The target is a pyrin domain-containing protein from Labrus bergylta.

Target sequence: MAAVKELLLEILHSLNNGELRKFKKFLLSAFQKDSKNIPLLLRHSNDRTAILDVMVQTYGRQSVDETREILKKLHRVDLMQMFSETSSEPKADQRRFTENEQD

Starting minibinder: SALPLTPALAAMALRIWRRMRRRYGVSFLEFDSILQEALREAQQEAEEEGGEDEVTAVARVLRRVYRRRLRRAA

A model of the two together, with the target as the first chain:
């Protein structure tokens, strides 16, 4: 989970302020669609750490999928490369009884 | 009823949350819940007594709400 948070934070820092506002807008739209409570303070903040914290608390490991979908809407598919470099694991190569399974 | 979250209150609240996250591990969602409770309590106190600066009052009430929640969790 810590590695996922670090990746997502790096992605959020790669967005300019306009893109970050749109990212938050799409995230809050997903919250409404999924009937999640929208924090009052988040309506008043574009703080990258706050956005990350609430996204991860709400979606857990699915935060990666949510971020991917939002990046597509922002036309920032270039940042999708960061996911590939970080998770560079082919699905067919996963061992079933590894001593440590990282997410 | 609760005090509205003005830009000044929001800025102060974020600074407090960053400190509480760093020192105590308080999540943004937990802090937002504490803040909403504090805004309600500060409104009630302002209606009863008045005169205190709004930002100062909310900061004081935030600390009180947090301490109260710690006692309940213990």
């Amino acid at each position: 989970m810590a590695a996922v948070k670090e990746l997502l934070l790096e992605i959020l820092h790669s967005l300019n302020n306009g893109e970050l506002r749109k990212f938050k807008k799409f995230l809050l739209s997903a919250f409404q669609k999924d009937s999640k409570n929208i924090p009052l303070l988040l309506r008043h903040s574009n703080d990258r750490t706050a956005i990350l914290d609430v996204m991860v608390q709400t979606y857990g490991r699915q935060s990666v999928d949510e971020t991917r979908e939002i990046l597509k809407k922002l036309h920032r598919v270039d940042l999708m490369q960061m996911f590939s470099e970080t998770s560079s694991e082919p699905k067919a190569d996963q061992r079933r009884f590894t001593e440590n399974e990282q997410d | 009823s609760a005090l509205p979250l003005t830009p000044a209150l929001a800025a102060m609240a974020l600074r407090i949350w960053r400190r509480m996250r760093r020192r105590y591990g308080v999540s943004f969602l937990e802090f937002d819940s504490i803040l909403q409770e504090a805004l309600r309590e500060a409104q009630q106190e302002a209606e009863e007594e008045g005169g205190e600066d709004e930002v100062t009052a909310v900061a004081r009430v935030l600390r009180r709400v947090y301490r109260r929640r710690l006692r309940r969790a213990a």

All structures and binding effects described here were computed, not measured.

## Variant 1: F28Y

F28Y, judged against the target, gave a large loss in predicted affinity. The binder's F28, on its second helix, had nestled among target residues P39, L41, L42, A50, D53 and V54, with a backbone hydrogen bond to D53. With tyrosine, the binder could not be placed reliably. This mostly nonpolar pocket may have had no room or partner for a hydroxyl.

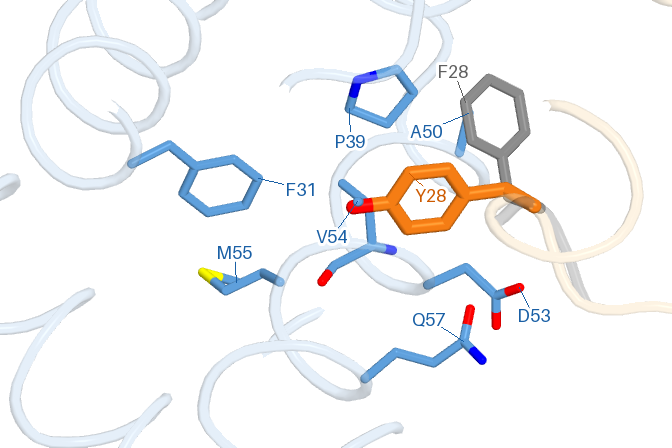
F28Y laid onto the incumbent's pose near target P39, A50, D53 and V54, with the old side chain gray, the new one orange and target residues blue. The close-ups each come from a single predicted structure, whose polar contacts are dashed; the text counts only contacts that most of the models share.

## Variant 2: A10L

There was reason to expect that A10L would make binding much weaker. Leucine, on the first helix, touched the target's H44 as alanine had, but the binder's A13 lost target L41, and its L14 lost both L41 and S45. The bigger side chain probably propped the helix away from the surface.

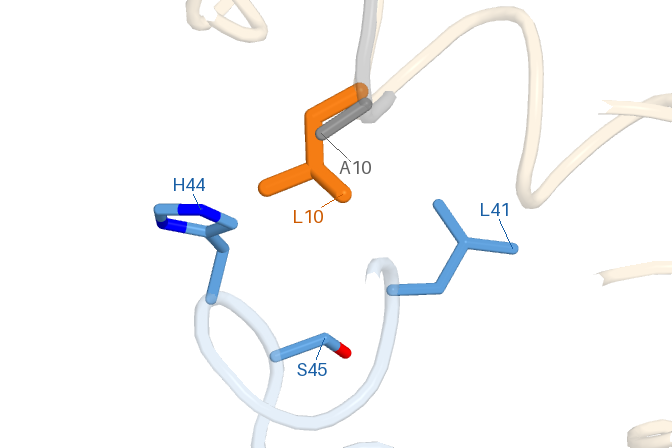
A10L beside target L41, H44 and S45.

## Variant 3: W17Q and R21Q

Together, W17Q and R21Q left the binder's predicted hold about as it was. On the first helix, W17 had rested against target T49 and A50, and R21 against T49. Q17 instead reached target L41 and Q21 hydrogen-bonded to D53, while the binder's F28 lost its contacts with D53. Gains and losses may have cancelled, and the starting design remained the incumbent.

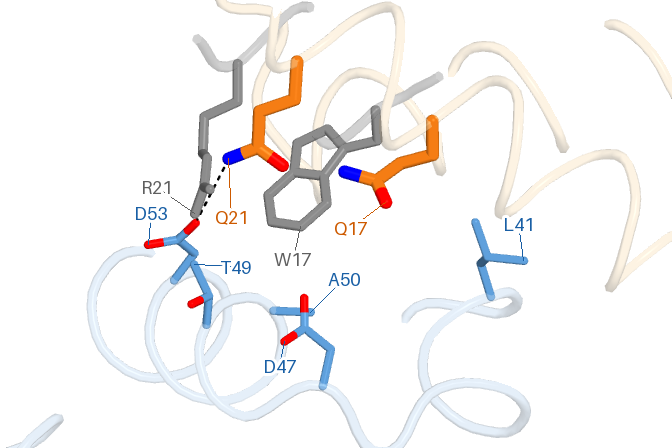
W17Q and R21Q with target L41, T49, A50 and D53.

## Variant 4: L35Y

L35Y made for a worse binder in the prediction. L35, on the second helix, had leaned on target L41, and tyrosine reached L40 as well. The binder's L5 gained a backbone hydrogen bond to target H44 but lost L41, and its L14 lost L41 and S45. The ring seemed to win its extra contact by displacing neighbours around L41.

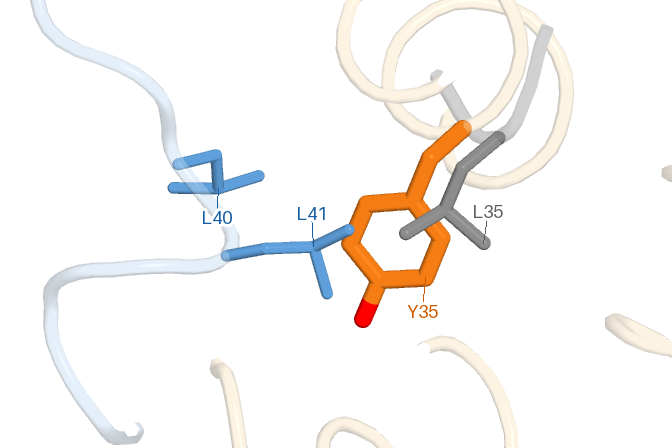
L35Y next to target L40 and L41.

## Variant 5: L5S and R18V

L5S with R18V sharply weakened predicted binding. L5, in the binder's opening loop, had covered target L40, L41 and H44, while R18 on the first helix had formed a salt bridge with D47. The variant had no dependable bound structure. Serine offers little nonpolar surface and valine has no charge, so either edit, or both, could have been responsible.

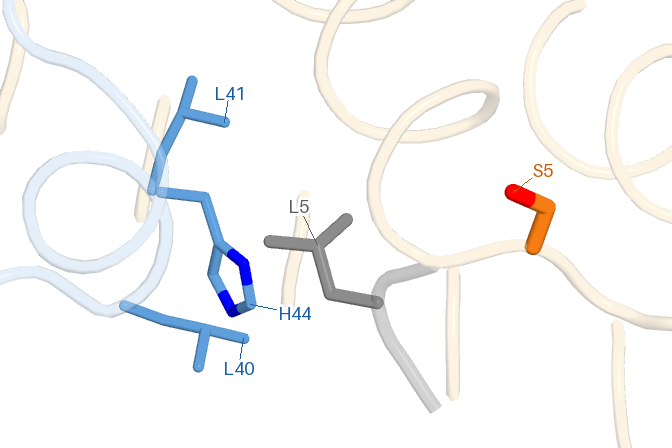
L5S laid onto the incumbent's pose near target L40, L41 and H44.

## Variant 6: L29Q and D32E

The variant pairing L29Q with D32E showed a steep drop in computed affinity. On the second helix, L29 had lain against target P39, V54 and Q57. D32 had touched P39 and L40 and hydrogen-bonded to the backbone of L40 and L41. After the edits, no convincing complex emerged. Glutamine may have been too polar, or glutamate too long for those backbone bonds; this variant could not separate the two.

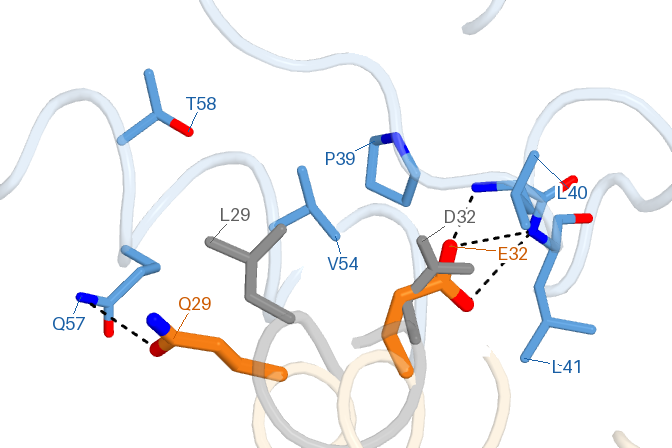
L29Q and D32E among target P39, L40, L41, V54 and Q57.

## Variant 7: L14I

L14I was expected to make binding stronger. Isoleucine kept this first-helix position's contacts with target L41 and S45 and added D47, although the binder's A10 eased away from H44. Isoleucine is the same size as leucine but branches closer to the backbone, which may have suited this stretch of the target. The variant became the incumbent.

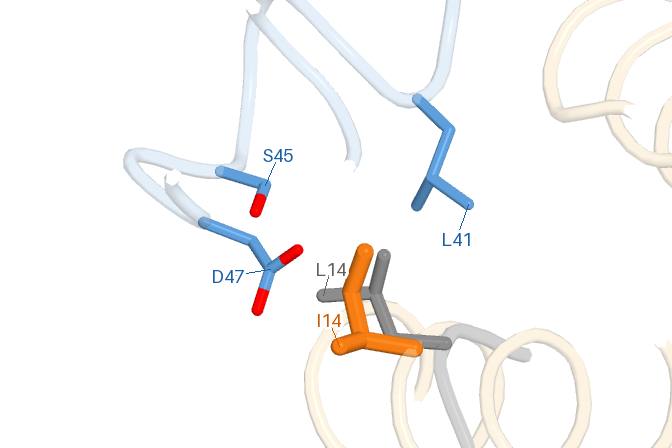
L14I with target L41, S45 and D47.

## Variant 8: F31V

F31V left the modelled grip much looser than the incumbent's. The binder's F31, on the second helix, had pressed against target L41, which valine only grazed. Its I14 also lost target D47. New contacts from binder L5 and A10 to H44, and from D32 to L41, did not compensate. Removing the ring probably left a gap beside L41.

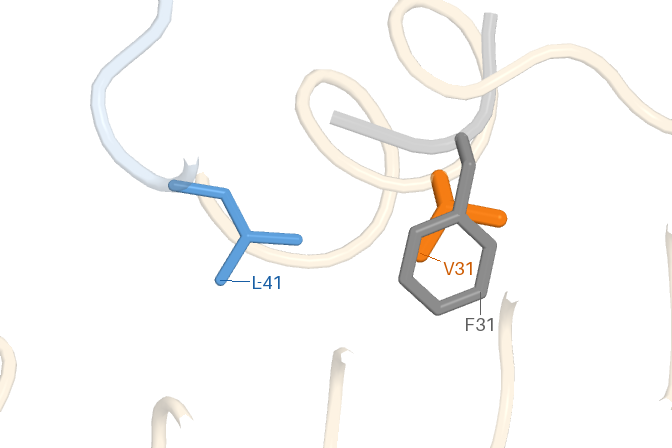
The binder's F31V edit beside target L41.

## Variant 9: R21Y

R21Y made for a better predicted binder. Arginine had rested against target T49, whereas tyrosine only brushed K5, T49 and D53. Such light contacts did not explain the gain, though removing a positive charge near the target's K5 might have helped. R21Y joined L14I in the incumbent.

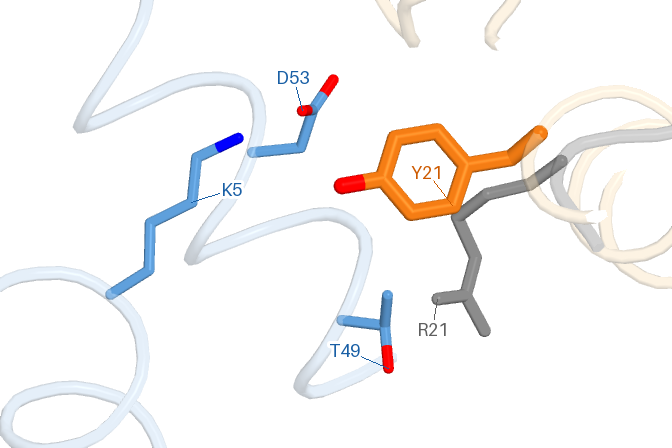
R21Y near target K5, T49 and D53.

## Variant 10: F28W

F28W greatly weakened computed binding. Phenylalanine had filled the pocket lined by target P39, L41, L42, A50 and V54, and with tryptophan the binder found no trustworthy placement. Taken with F28Y, this suggested a close-fitting site that resisted anything larger or more polar than phenylalanine.

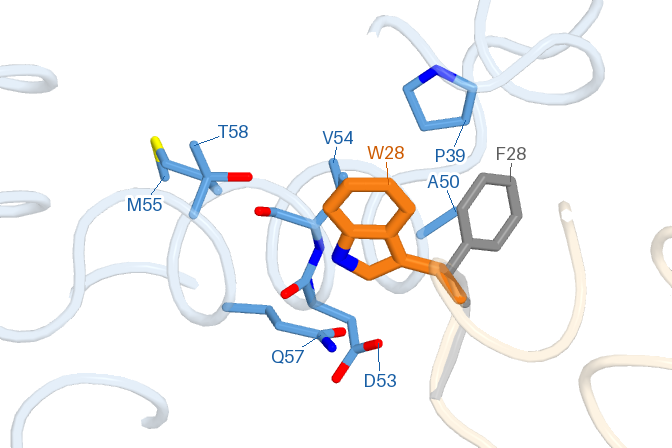
F28W laid onto the incumbent's pose near target P39, A50, D53 and V54.

## Variant 11: W17Y

W17Y brought a large loss in predicted affinity. In the incumbent, W17 lay across target T49, A50 and D53. Tyrosine kept T49 and A50 and hydrogen-bonded to D53, so the contacts offered no clear explanation. Smaller size alone was an unconvincing reason, since glutamine had been tolerated here, albeit alongside R21Q in an earlier design.

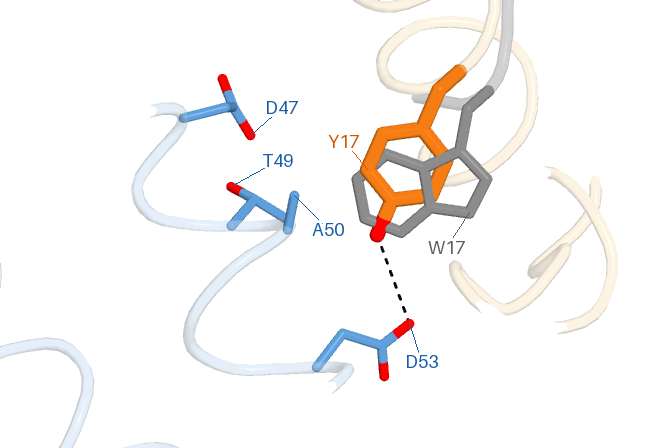
W17Y with target T49, A50 and D53.

## Variant 12: A10V

A10V was expected to make binding far weaker. Alanine had only skimmed target L41 and H44. Valine met both more fully, but the binder's L5 lost L41. As with A10L, extra bulk here appeared to crowd out neighbouring contacts.

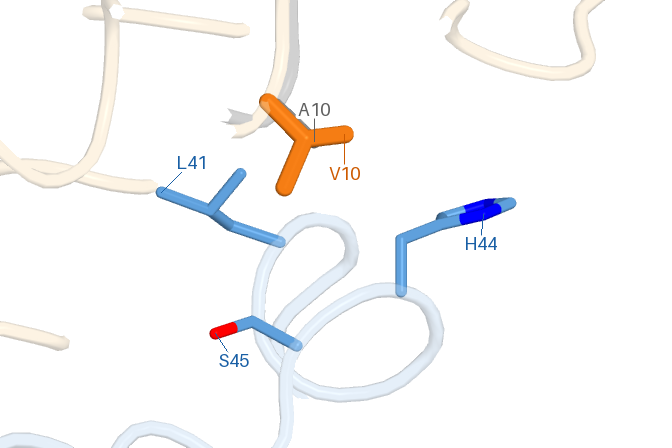
A10V beside target L41, H44 and S45.

## Variant 13: Y21D and Q36I

Y21D and Q36I together left the predicted hold much looser. Where tyrosine had made glancing contacts, aspartate put a negative charge close to the target's D53. On the second helix, I36 touched target L40 just as glutamine had. Repulsion between the aspartates was the likelier cause, although neither edit was tried alone.

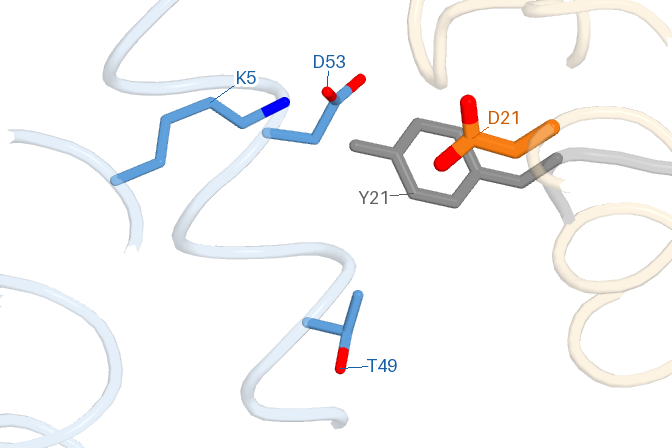
Y21D near target K5, T49 and D53.

## Variant 14: L39F

L39F made for a far worse binder in the prediction. The binder's L39, on the second helix, had only just reached target L40, and phenylalanine made no consistent contact with the target. So small a change at the interface did not account for the loss; the ring may have disturbed the binder's own fold.

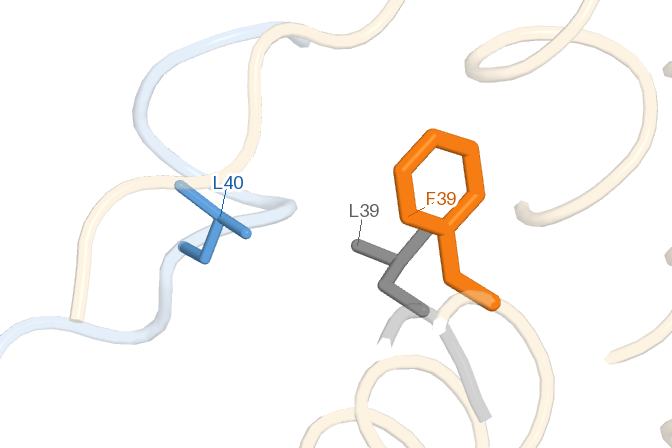
The binder's L39F edit near target L40.

## Variant 15: F28Y and L29F

F28Y with L29F severely weakened modelled binding. The original pair had jointly covered target P39 and V54, with F28 in its pocket and L29 extending to Q57. The edited binder could not be positioned with any certainty. F28Y had done the same by itself, so the result said little about L29F.

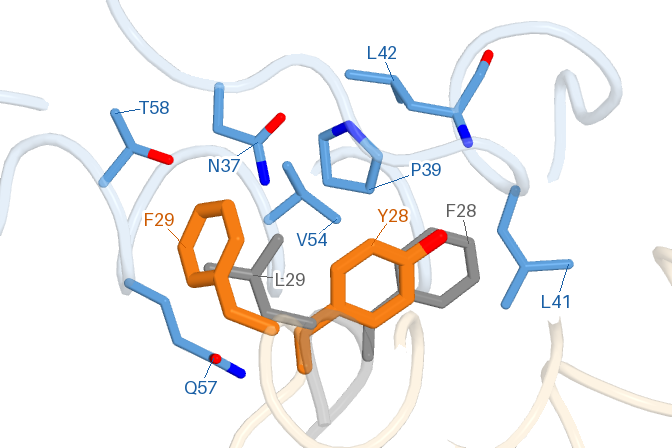
F28Y and L29F with target P39, L41, L42, V54 and Q57.

## Variant 16: S27H and L29F

The variant combining S27H and L29F showed a gain in predicted affinity. S27, in the loop before the second helix, had only grazed target D53 and Q57 in the incumbent. Histidine settled against both and hydrogen-bonded to D53. F29 kept leucine's contacts with target P39, V54 and Q57 and added N37, while the binder's Y21 drew closer to D53. Both rings plausibly extended the interface, but neither could be credited alone. Both edits were kept.

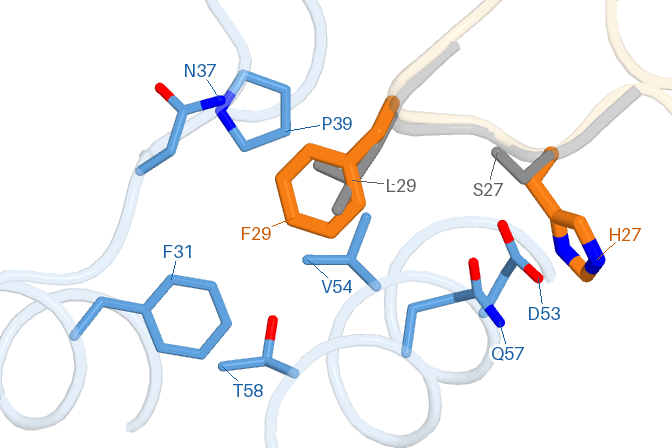
S27H and L29F among target N37, P39, D53, V54 and Q57.

## The resulting design

The best design carried L14I, R21Y, S27H and L29F. It was predicted to bind far better than the starting design, with a confidently modelled interface.

Final sequence: SALPLTPALAAMAIRIWRRMYRRYGVHFFEFDSILQEALREAQQEAEEEGGEDEVTAVARVLRRVYRRRLRRAA

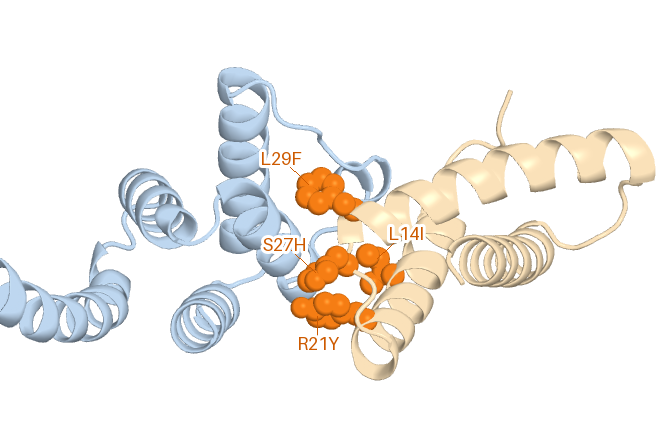
The whole final complex, with the target pale blue, the binder pale orange and the side chains that differ from the start as orange spheres.

## What this target wants

The predictions favored phenylalanine at binder position 28, filling the pocket between target P39, L41, L42, A50 and V54. They also favored a fitted nonpolar cover over target L41, supplied by binder L5, A13, I14, F31 and L35. Isoleucine suited position 14, position 31 preferred its ring to valine, and position 10 did best as a small alanine.

Around that core, the favored design kept D32 bonded to the backbone of target L40 and L41, Q36 against L40, and R18 paired with D47, though none was tested alone. Near target T49 and D53, tryptophan beat tyrosine at binder position 17, and tyrosine beat arginine at 21. A hydrogen-bonding histidine at 27 and phenylalanine at 29 were favored as a pair.

The predictions argued against larger rings at binder position 28, added bulk at 10, 35 or 39, and probably a negative charge facing target D53. An extra contact was not enough on its own, particularly when it cost a neighbouring residue its place against target L41.